# Side-chain edits in a minibinder against a HAD superfamily hydrolase

The target is a HAD superfamily hydrolase (TIGR01509 family) from Bacteroidota.

Target sequence: MNKAFEAVLFDLNGTIIDDMAFHAKAWHELLVQDLKVDITIERVWKEMYGKNSELFARVLGEGALSEEELNHWSIEKEKRYQAVYRDIIAPIRGFDSFISMLKDQQYKIALGTAAIPFNVEFSLNALNIQSFFDAIVHADDVVLSKPHPEVFLKCASSMGVLPEKCVVFEDSPKGVEAAKNAGMKAVVLTTMHQEEEFNYLDNILLVIKDYSDPRLKTIF

Starting binder sequence: GFGDAGQRLNKALGRFVLYPNQATYEELDKQLKAFEASPENREDSRRLRKFVERVKREWEAAQ

Predicted structure:
Amino acid sequence: MNKAFEAVLFDLNGTIIDDMAFHAKAWHELLVQDLKVDITIERVWKEMYGKNSELFARVLGEGALSEEELNHWSIEKEKRYQAVYRDIIAPIRGFDSFISMLKDQQYKIALGTAAIPFNVEFSLNALNIQSFFDAIVHADDVVLSKPHPEVFLKCASSMGVLPEKCVVFEDSPKGVEAAKNAGMKAVVLTTMHQEEEFNYLDNILLVIKDYSDPRLKTIF
Amino acid sequence: GFGDAGQRLNKALGRFVLYPNQATYEELDKQLKAFEASPENREDSRRLRKFVERVKREWEAAQ
């Protein structure tokens, strides 16, 4: 029978795994201890979006690091994040059951993330969920960051699915805006942002705390 | 996934790692004990207990 949607597109950080605190710790430690930046954890939270190079530019200034230094410190930050998070990584509650149900009902499933491949591989291997994804689009596959729709449009085209048949799972206003700009509906997780922060967006089907929300069955 | 107890433990871990103090430690300890109460969490509990003890020692040494 006809389903309203044919594909589900997931963001990673804050959406599959609740890991932003550990990213914030890794960033703060690296910036303060290695790069000698006088910066608070609060400022780190505010700057934690987009690509790693963009964060470095906002905090240190445009051109403060060479491309070689950007690569070095970006990988170093992710190594520190992984070293801490490896021992405690787990999916957000209900994700395992939800993604299994999607596969059983033959939804196409994609990952659309600002994370670099090093972290994508870490997360998917640690959670043993790599086989669920029909498409993976990461930081190195796109030129333009959310709220530009490139990441989600690439997911859809890779799977041969029309944008209006896709639902995006996201935890950030920029990510939901990227879904809107792609012509896609979204489900919001309140991992990092309050529901009110999404009020300017009109493409939201549900706002949920986690994947155990029974309202998900009314959509899928 | 870890279920509801695991989700609360993950939040408490993040808070203590970012803001190490007596209050965040006490919340972490509470959530770890709740997680440990289930036999199915035995192996994960041993690993997470070791992690928490290490982070606690680092916090205490920095005081």

All structures and binding outcomes described here are predicted by computation, and none has been measured.

## Step 1: Gly14Gln

Gly14, in the binder's first helix, only grazes target Ala21 and Phe22. In the Gly14Gln variant, predicted binding is far weaker than in the starting design, which remains the reference, the best design so far and the basis for the next edit. No reliable bound arrangement emerges, possibly because the helix lies too close to the target to admit a side chain here.

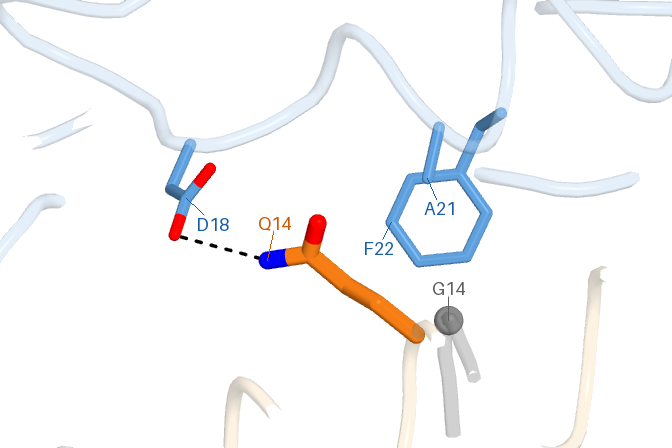
Gly14Gln beside target Asp18, Ala21 and Phe22, with the old residue in gray, the new one in orange and the target's residues in blue. Here and below, any dashes link polar atoms that lie close in one sampled model; a bond that most other predictions lack is treated as absent in the text.

## Step 2: Asn10Ser

Binder Asn10, a turn earlier, hydrogen-bonds to the backbone of target Asp18. The modelled interface after Asn10Ser is plausibly much less stable, and the edit is dropped. The binder cannot be placed with confidence; serine may be too short to make the same bond.

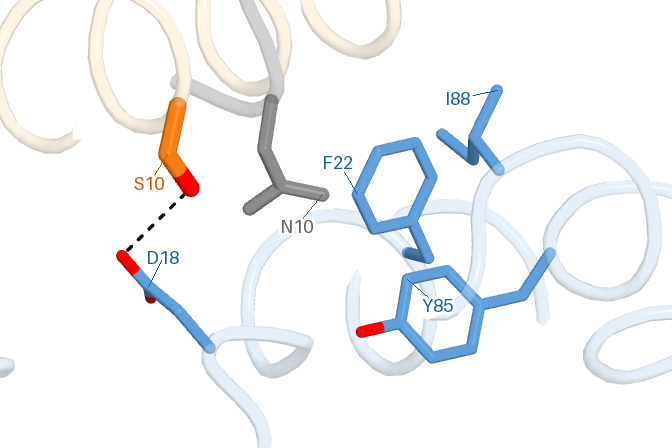
Asn10Ser with target Asp18, Phe22, Tyr85 and Ile88.

## Step 3: Gln7Asn

Gln7, early in the binder's first helix, rests against target Ile92. Per the model, Gln7Asn probably enhances recognition of the target, and this variant becomes the reference. Asn7 lies against target Arg93 and hydrogen-bonds to its backbone and to target Asp210. Shortening the side chain by one methylene seems to bring the amide into register with these polar partners.

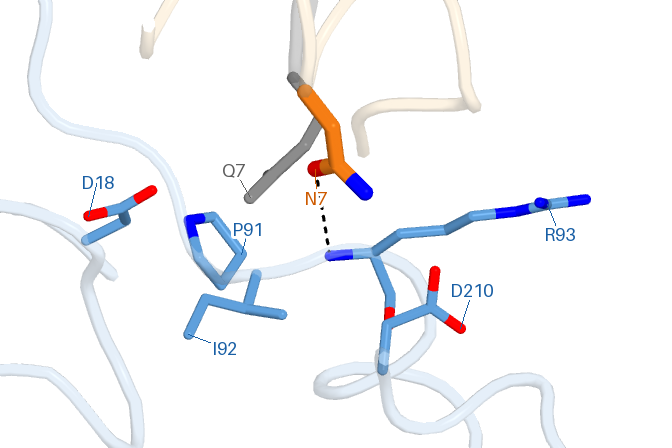
Gln7Asn among target Ile92, Arg93 and Asp210.

## Step 4: Asn10Tyr and Glu36Gln

Binder Asn10 holds the backbone of target Asp18, while Glu36, in the binder's second helix, has no lasting target contact. Put simply, the pair is predicted to make the binder stick far less tightly, and neither edit is kept. Tyr10 bonds instead to the backbone of target Ile88 and leans on Ile88 and Ala90, while binder Leu13 gains target Phe22. These contacts may be poor substitutes for the Asp18 bond, though this step cannot separate the edits.

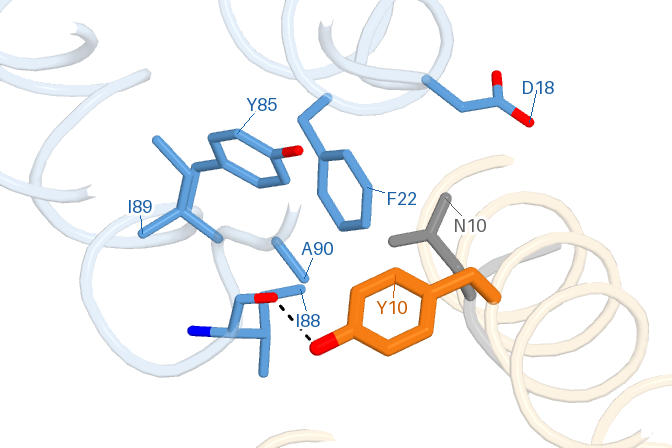
Asn10Tyr with target Asp18, Ile88 and Ala90.

## Step 5: Gly14Gln and Phe35Leu

Binder Gly14 skims target Ala21 and Phe22; Phe35, in the second helix, makes no steady contact with the target. In the double variant, the computed association is much weaker than in the reference, which stands. Gln14 hydrogen-bonds to target Asp18 and presses on Ala21 and Phe22, but binder Asn10 loses its backbone bond, and binder Lys11 loses its packing against target Asp18 and its bond to Thr191. The glutamine appears to gain contacts at its neighbours' expense, although Phe35Leu may contribute.

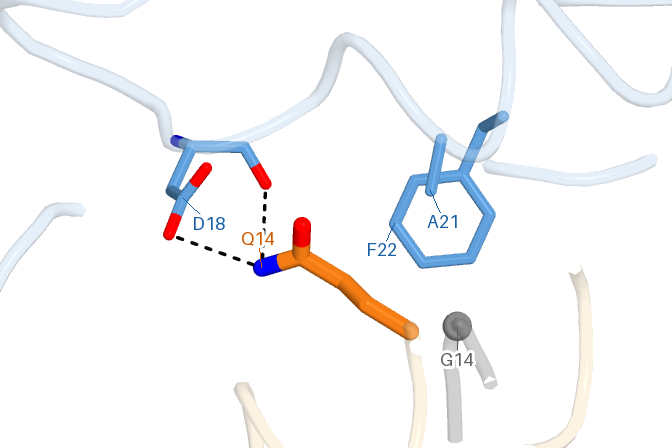
Gly14Gln with target Asp18, Ala21 and Phe22.

## Step 6: Asn10Tyr and Arg54Glu

Binder Asn10 bonds to target Asp18, and Arg54, in the binder's third helix, forms a salt bridge with target Asp87. After both edits the predicted interface is far less stable, so they are discarded. No dependable complex is found. Placing a carboxylate near Asp87 could add repulsion to the loss of the asparagine.

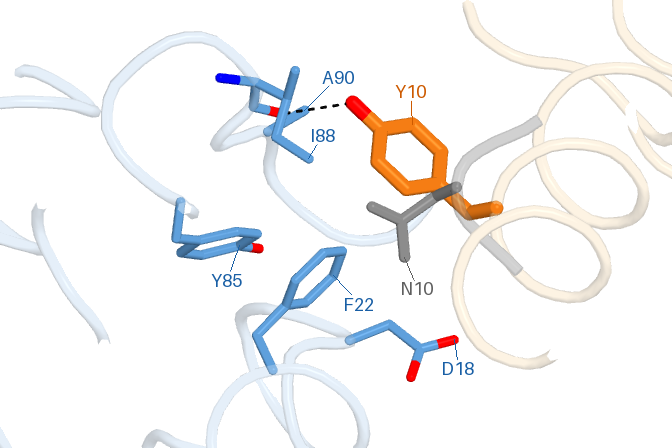
Asn10Tyr near target Asp18, Tyr85, Ile88 and Ala90.

## Step 7: Gly14Ser

This edit puts a small side chain where binder Gly14 brushes target Ala21 and Phe22. Per the model, Gly14Ser probably impairs recognition severely, and glycine stays. Ser14 scarcely meets Ala21. Binder Leu13 gains target Phe22, but binder Asp4 loses its salt bridge to target Arg93, and Asn7 loses its hold on that residue too. Even serine seems large enough to shift the helix.

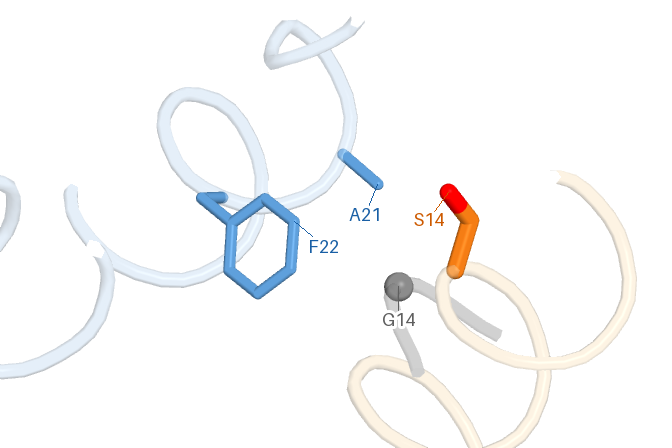
Gly14Ser beside target Ala21 and Phe22.

## Step 8: Tyr19Phe and Arg54Asn

Tyr19, in the loop after the binder's first helix, lies against target Ile41 and hydrogen-bonds to Trp45; binder Arg54 pairs with target Asp87. In short, the edited binder is expected to hold far less tightly, and it is set aside. Phe19 keeps Ile41 but has no hydroxyl for Trp45, and Asn54 has no steady partner, though binder Arg47 now rests on Asp87. Either lost polar interaction could account for the decline.

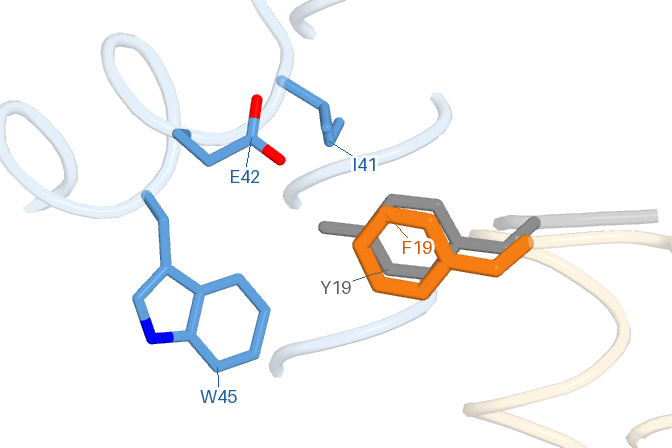
Tyr19Phe with target Ile41, Glu42 and Trp45.

## Step 9: Tyr19Met and Arg54Leu

Nonpolar residues replace binder Tyr19, the partner of target Ile41 and Trp45, and binder Arg54, the partner of target Asp87. In this variant, predicted binding is far weaker than in the reference, which is retained. Its placement is uncertain, but neither new side chain is suited to the polar bond its predecessor makes, a likely cost.

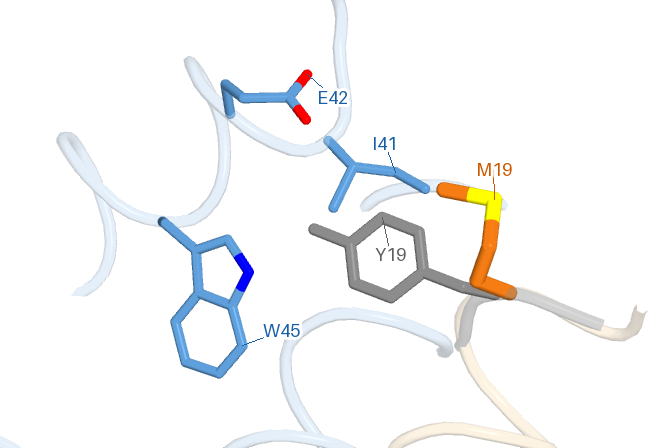
Tyr19Met, with the variant superposed on the reference's pose, near target Ile41, Glu42 and Trp45.

## Step 10: Phe2Met and Tyr19Arg

Phe2, in the binder's opening loop, sits on target Ala90, while binder Tyr19 engages target Ile41 and Trp45. The computed interface after these edits is plausibly much less stable, and neither is carried forward. No convincing binding mode appears. Losing aromatic packing at both ends of the first helix may be responsible, in unknown shares.

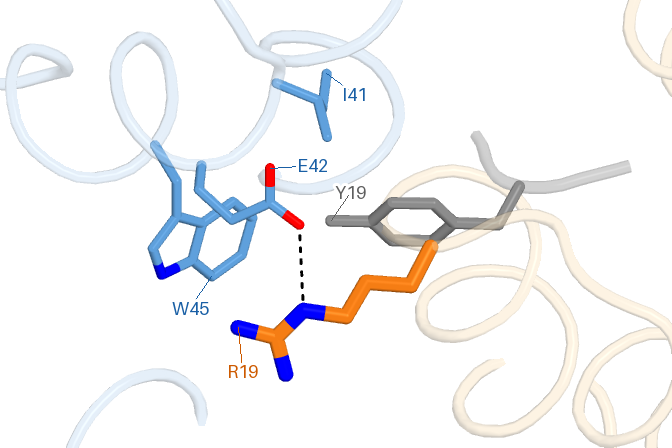
Tyr19Arg with target Ile41, Glu42 and Trp45.

## Step 11: Gly14Gln

Binder Gly14, lightly touching target Ala21 and Phe22, again becomes glutamine, now as the sole edit to the Asn7 reference. The model indicates greatly impaired recognition, and the reference is unchanged. Gln14 bonds to target Asp18 and contacts Ala21 and Phe22; binder Phe2 gains target Arg93, and binder Asn10 adds a bond to Asp18. Yet Asn7 lets go of Arg93, as in the serine variant, again suggesting a displaced helix.

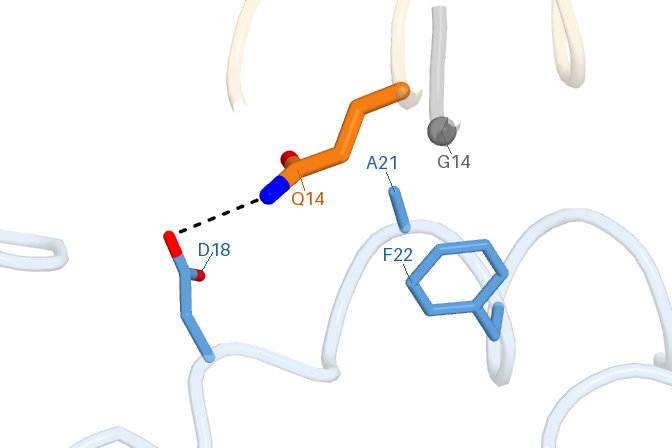
Gly14Gln alongside target Asp18, Ala21 and Phe22.

## Step 12: Gly1Arg and Leu18Tyr

Binder Gly1 hardly reaches target Asp96, whereas Leu18, ending the first helix, nestles among target Ala21, Ala24, Lys25, Ile41 and Trp45. Put simply, the edits are predicted to loosen the binder's grip greatly, and both are dropped. The complex is left ill defined. Tyrosine may overfill the leucine's pocket, though an effect of Arg1 cannot be excluded.

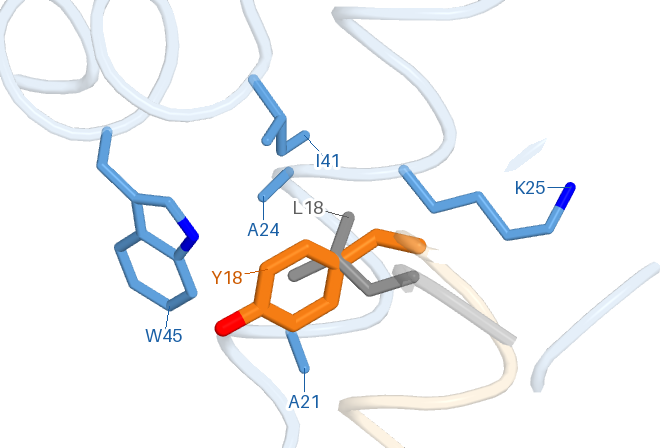
Leu18Tyr among target Ala21, Ala24, Lys25, Ile41 and Trp45.

## Step 13: Asn10Tyr

Binder Asn10, bonded to the backbone of target Asp18, now becomes tyrosine with no accompanying edit. In this variant, modelled binding is weaker than in the reference, so asparagine stays. Tyr10 again bonds to the backbone of target Ile88 and lies against Ile88 and Ala90, apparently an inadequate exchange. The larger declines in steps 4 and 6 suggest that Glu36Gln and Arg54Glu add costs of their own, although no contact explains that of Glu36Gln.

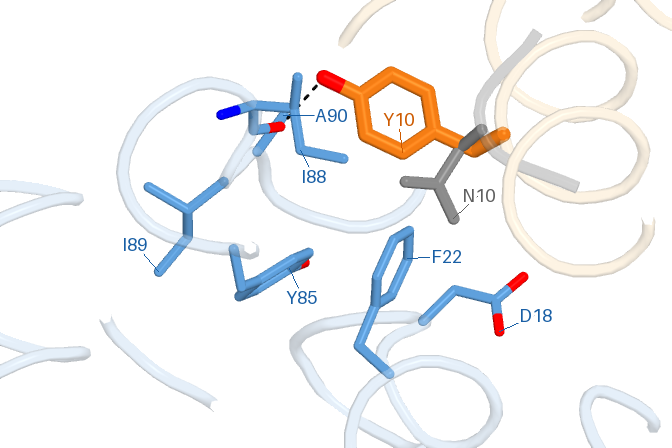
Asn10Tyr beside target Asp18, Ile88, Ile89 and Ala90.

## Step 14: Leu18Phe

Binder Leu18 occupies the largely nonpolar pocket lined by target Ala21, Ala24, Lys25, Ile41 and Trp45. The interface after Leu18Phe is predicted to be far less stable, and leucine is retained. As with tyrosine, no trustworthy arrangement results. The pocket seems to select for shape, preferring a branched aliphatic group to a larger, flat ring.

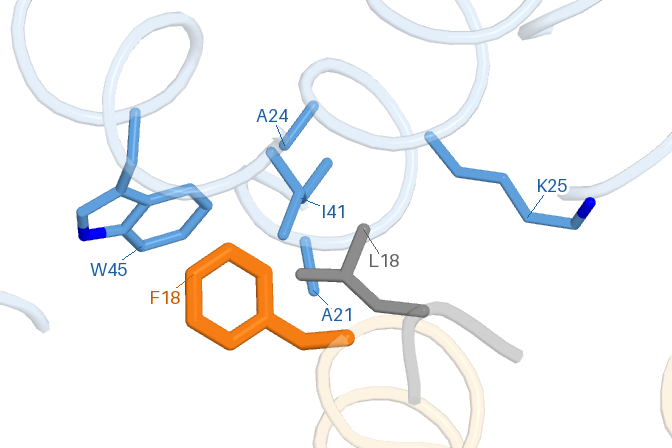
Leu18Phe among target Ala21, Ala24, Lys25, Ile41 and Trp45.

## Step 15: Leu13Gly and Leu48Glu

Leu13 and Leu48, in the binder's first and third helices, both touch target Ile88. Per the model, the pair of edits probably enhances recognition, and the variant becomes the reference. Gly13 only grazes target Phe22, and Glu48 only grazes target Asp87. Elsewhere, binder Leu9, Asp4 and Arg47 gain packing against target Ile88, Arg93 and Asp87 respectively, while binder Phe51 loses target Val84. Removing bulk may let neighbouring residues settle closer, but neither edit can be credited alone.

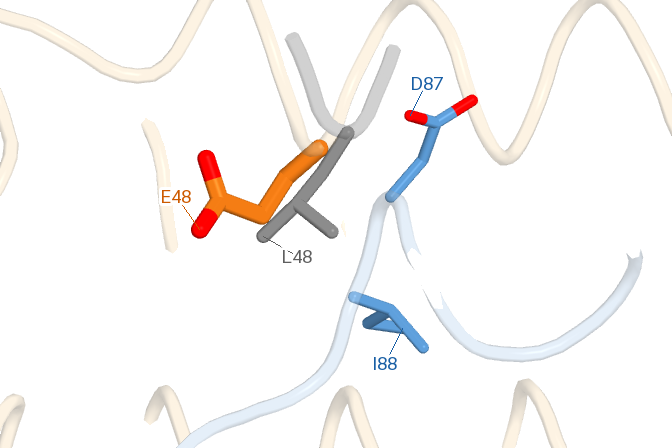
Leu48Glu with target Asp87 and Ile88.

## Step 16: Arg15Met and Lys56Ala

Neither Arg15, in the binder's first helix, nor Lys56, in its third, has a persistent target contact. In plain terms, the edited binder is expected to stick far less tightly, and the reference stands. No well-defined complex emerges, and the contacts do not explain why. Losing two positive charges might disturb the binder's fold or its long-range electrostatics.

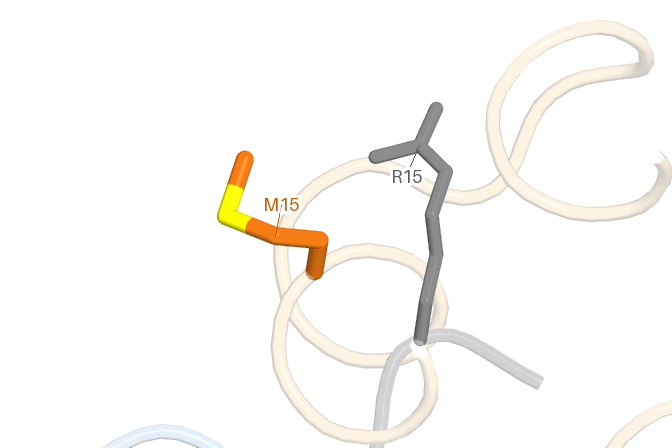
Arg15Met, with no target residue near enough to be shown.

## Step 17: Gly14Gln and Phe35Leu

This pair returns on the newer reference, where binder Gly14 still skims target Ala21 and Phe22, and binder Phe35 has no steady target partner. In the variant, computed binding is far weaker, and both edits are discarded. Gln14 lies against target Phe22 and Ile88, while target Arg93 loses its packing with binder Asp4 and Asn7 and its backbone bond to Asn7. Crowding at position 14 is again the likely cause, with the role of Phe35Leu unresolved.

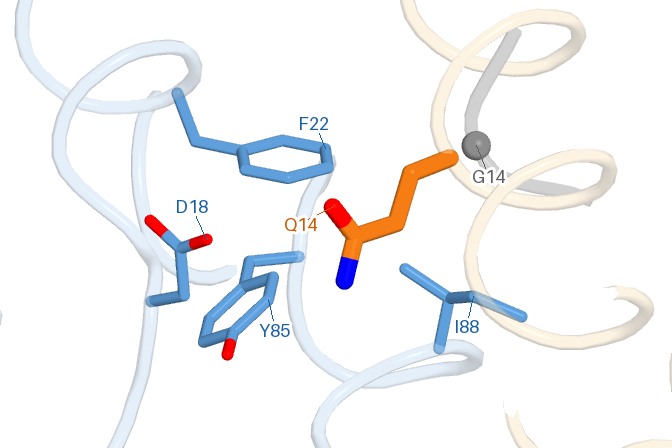
Gly14Gln, with the earlier binder superposed on the new pose, near target Asp18, Phe22, Tyr85 and Ile88.

## The design with Gln7Asn, Leu13Gly and Leu48Glu

The best design overall carries these three edits. It is predicted to bind better than the starting design, and its interface is modelled with confidence.

Final binder sequence: GFGDAGNRLNKAGGRFVLYPNQATYEELDKQLKAFEASPENREDSRRERKFVERVKREWEAAQ

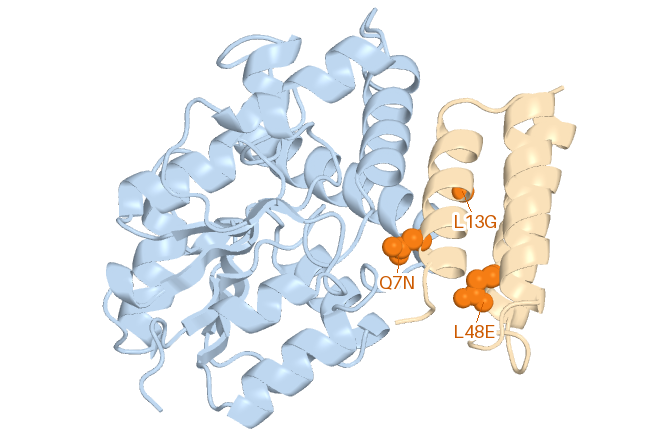
The whole final complex, with the target in pale blue, the binder in pale orange and the side chains that differ from the start as orange spheres.

## What this target wants from a binder

The predictions favor a close-lying first helix with short amides directed at the target's loop backbone: Asn7 for target Arg93 and Asn10 for target Asp18. Binder Asp4 and Lys11 add salt bridges to those same residues, respectively. Farther along, the preference is for glycine at 14 and leucine at 18, the latter filling the pocket around target Ala21, Ile41 and Trp45.

Binder Phe2 and Tyr19 flank this helix, on target Ala90 and Ile41. From the third helix, Arg47, Phe51 and Arg54 gather around target Asp87 and Ile88, with Arg54 supplying a salt bridge. Keeping aromatic residues at 2 and 19 and arginine at 54 appears favorable, though the evidence comes only from paired edits. The leucines at 13 and 48 can be replaced together with a predicted gain, as other binder residues cover Ile88.

The predictions argue against a side chain at 14, an aromatic ring at 18, serine or tyrosine at 10, and the joint removal of binder Arg15 and Lys56. Above all, they favor edits that preserve the backbone hydrogen bonds of Asn7 and Asn10 over edits that trade them for new contacts.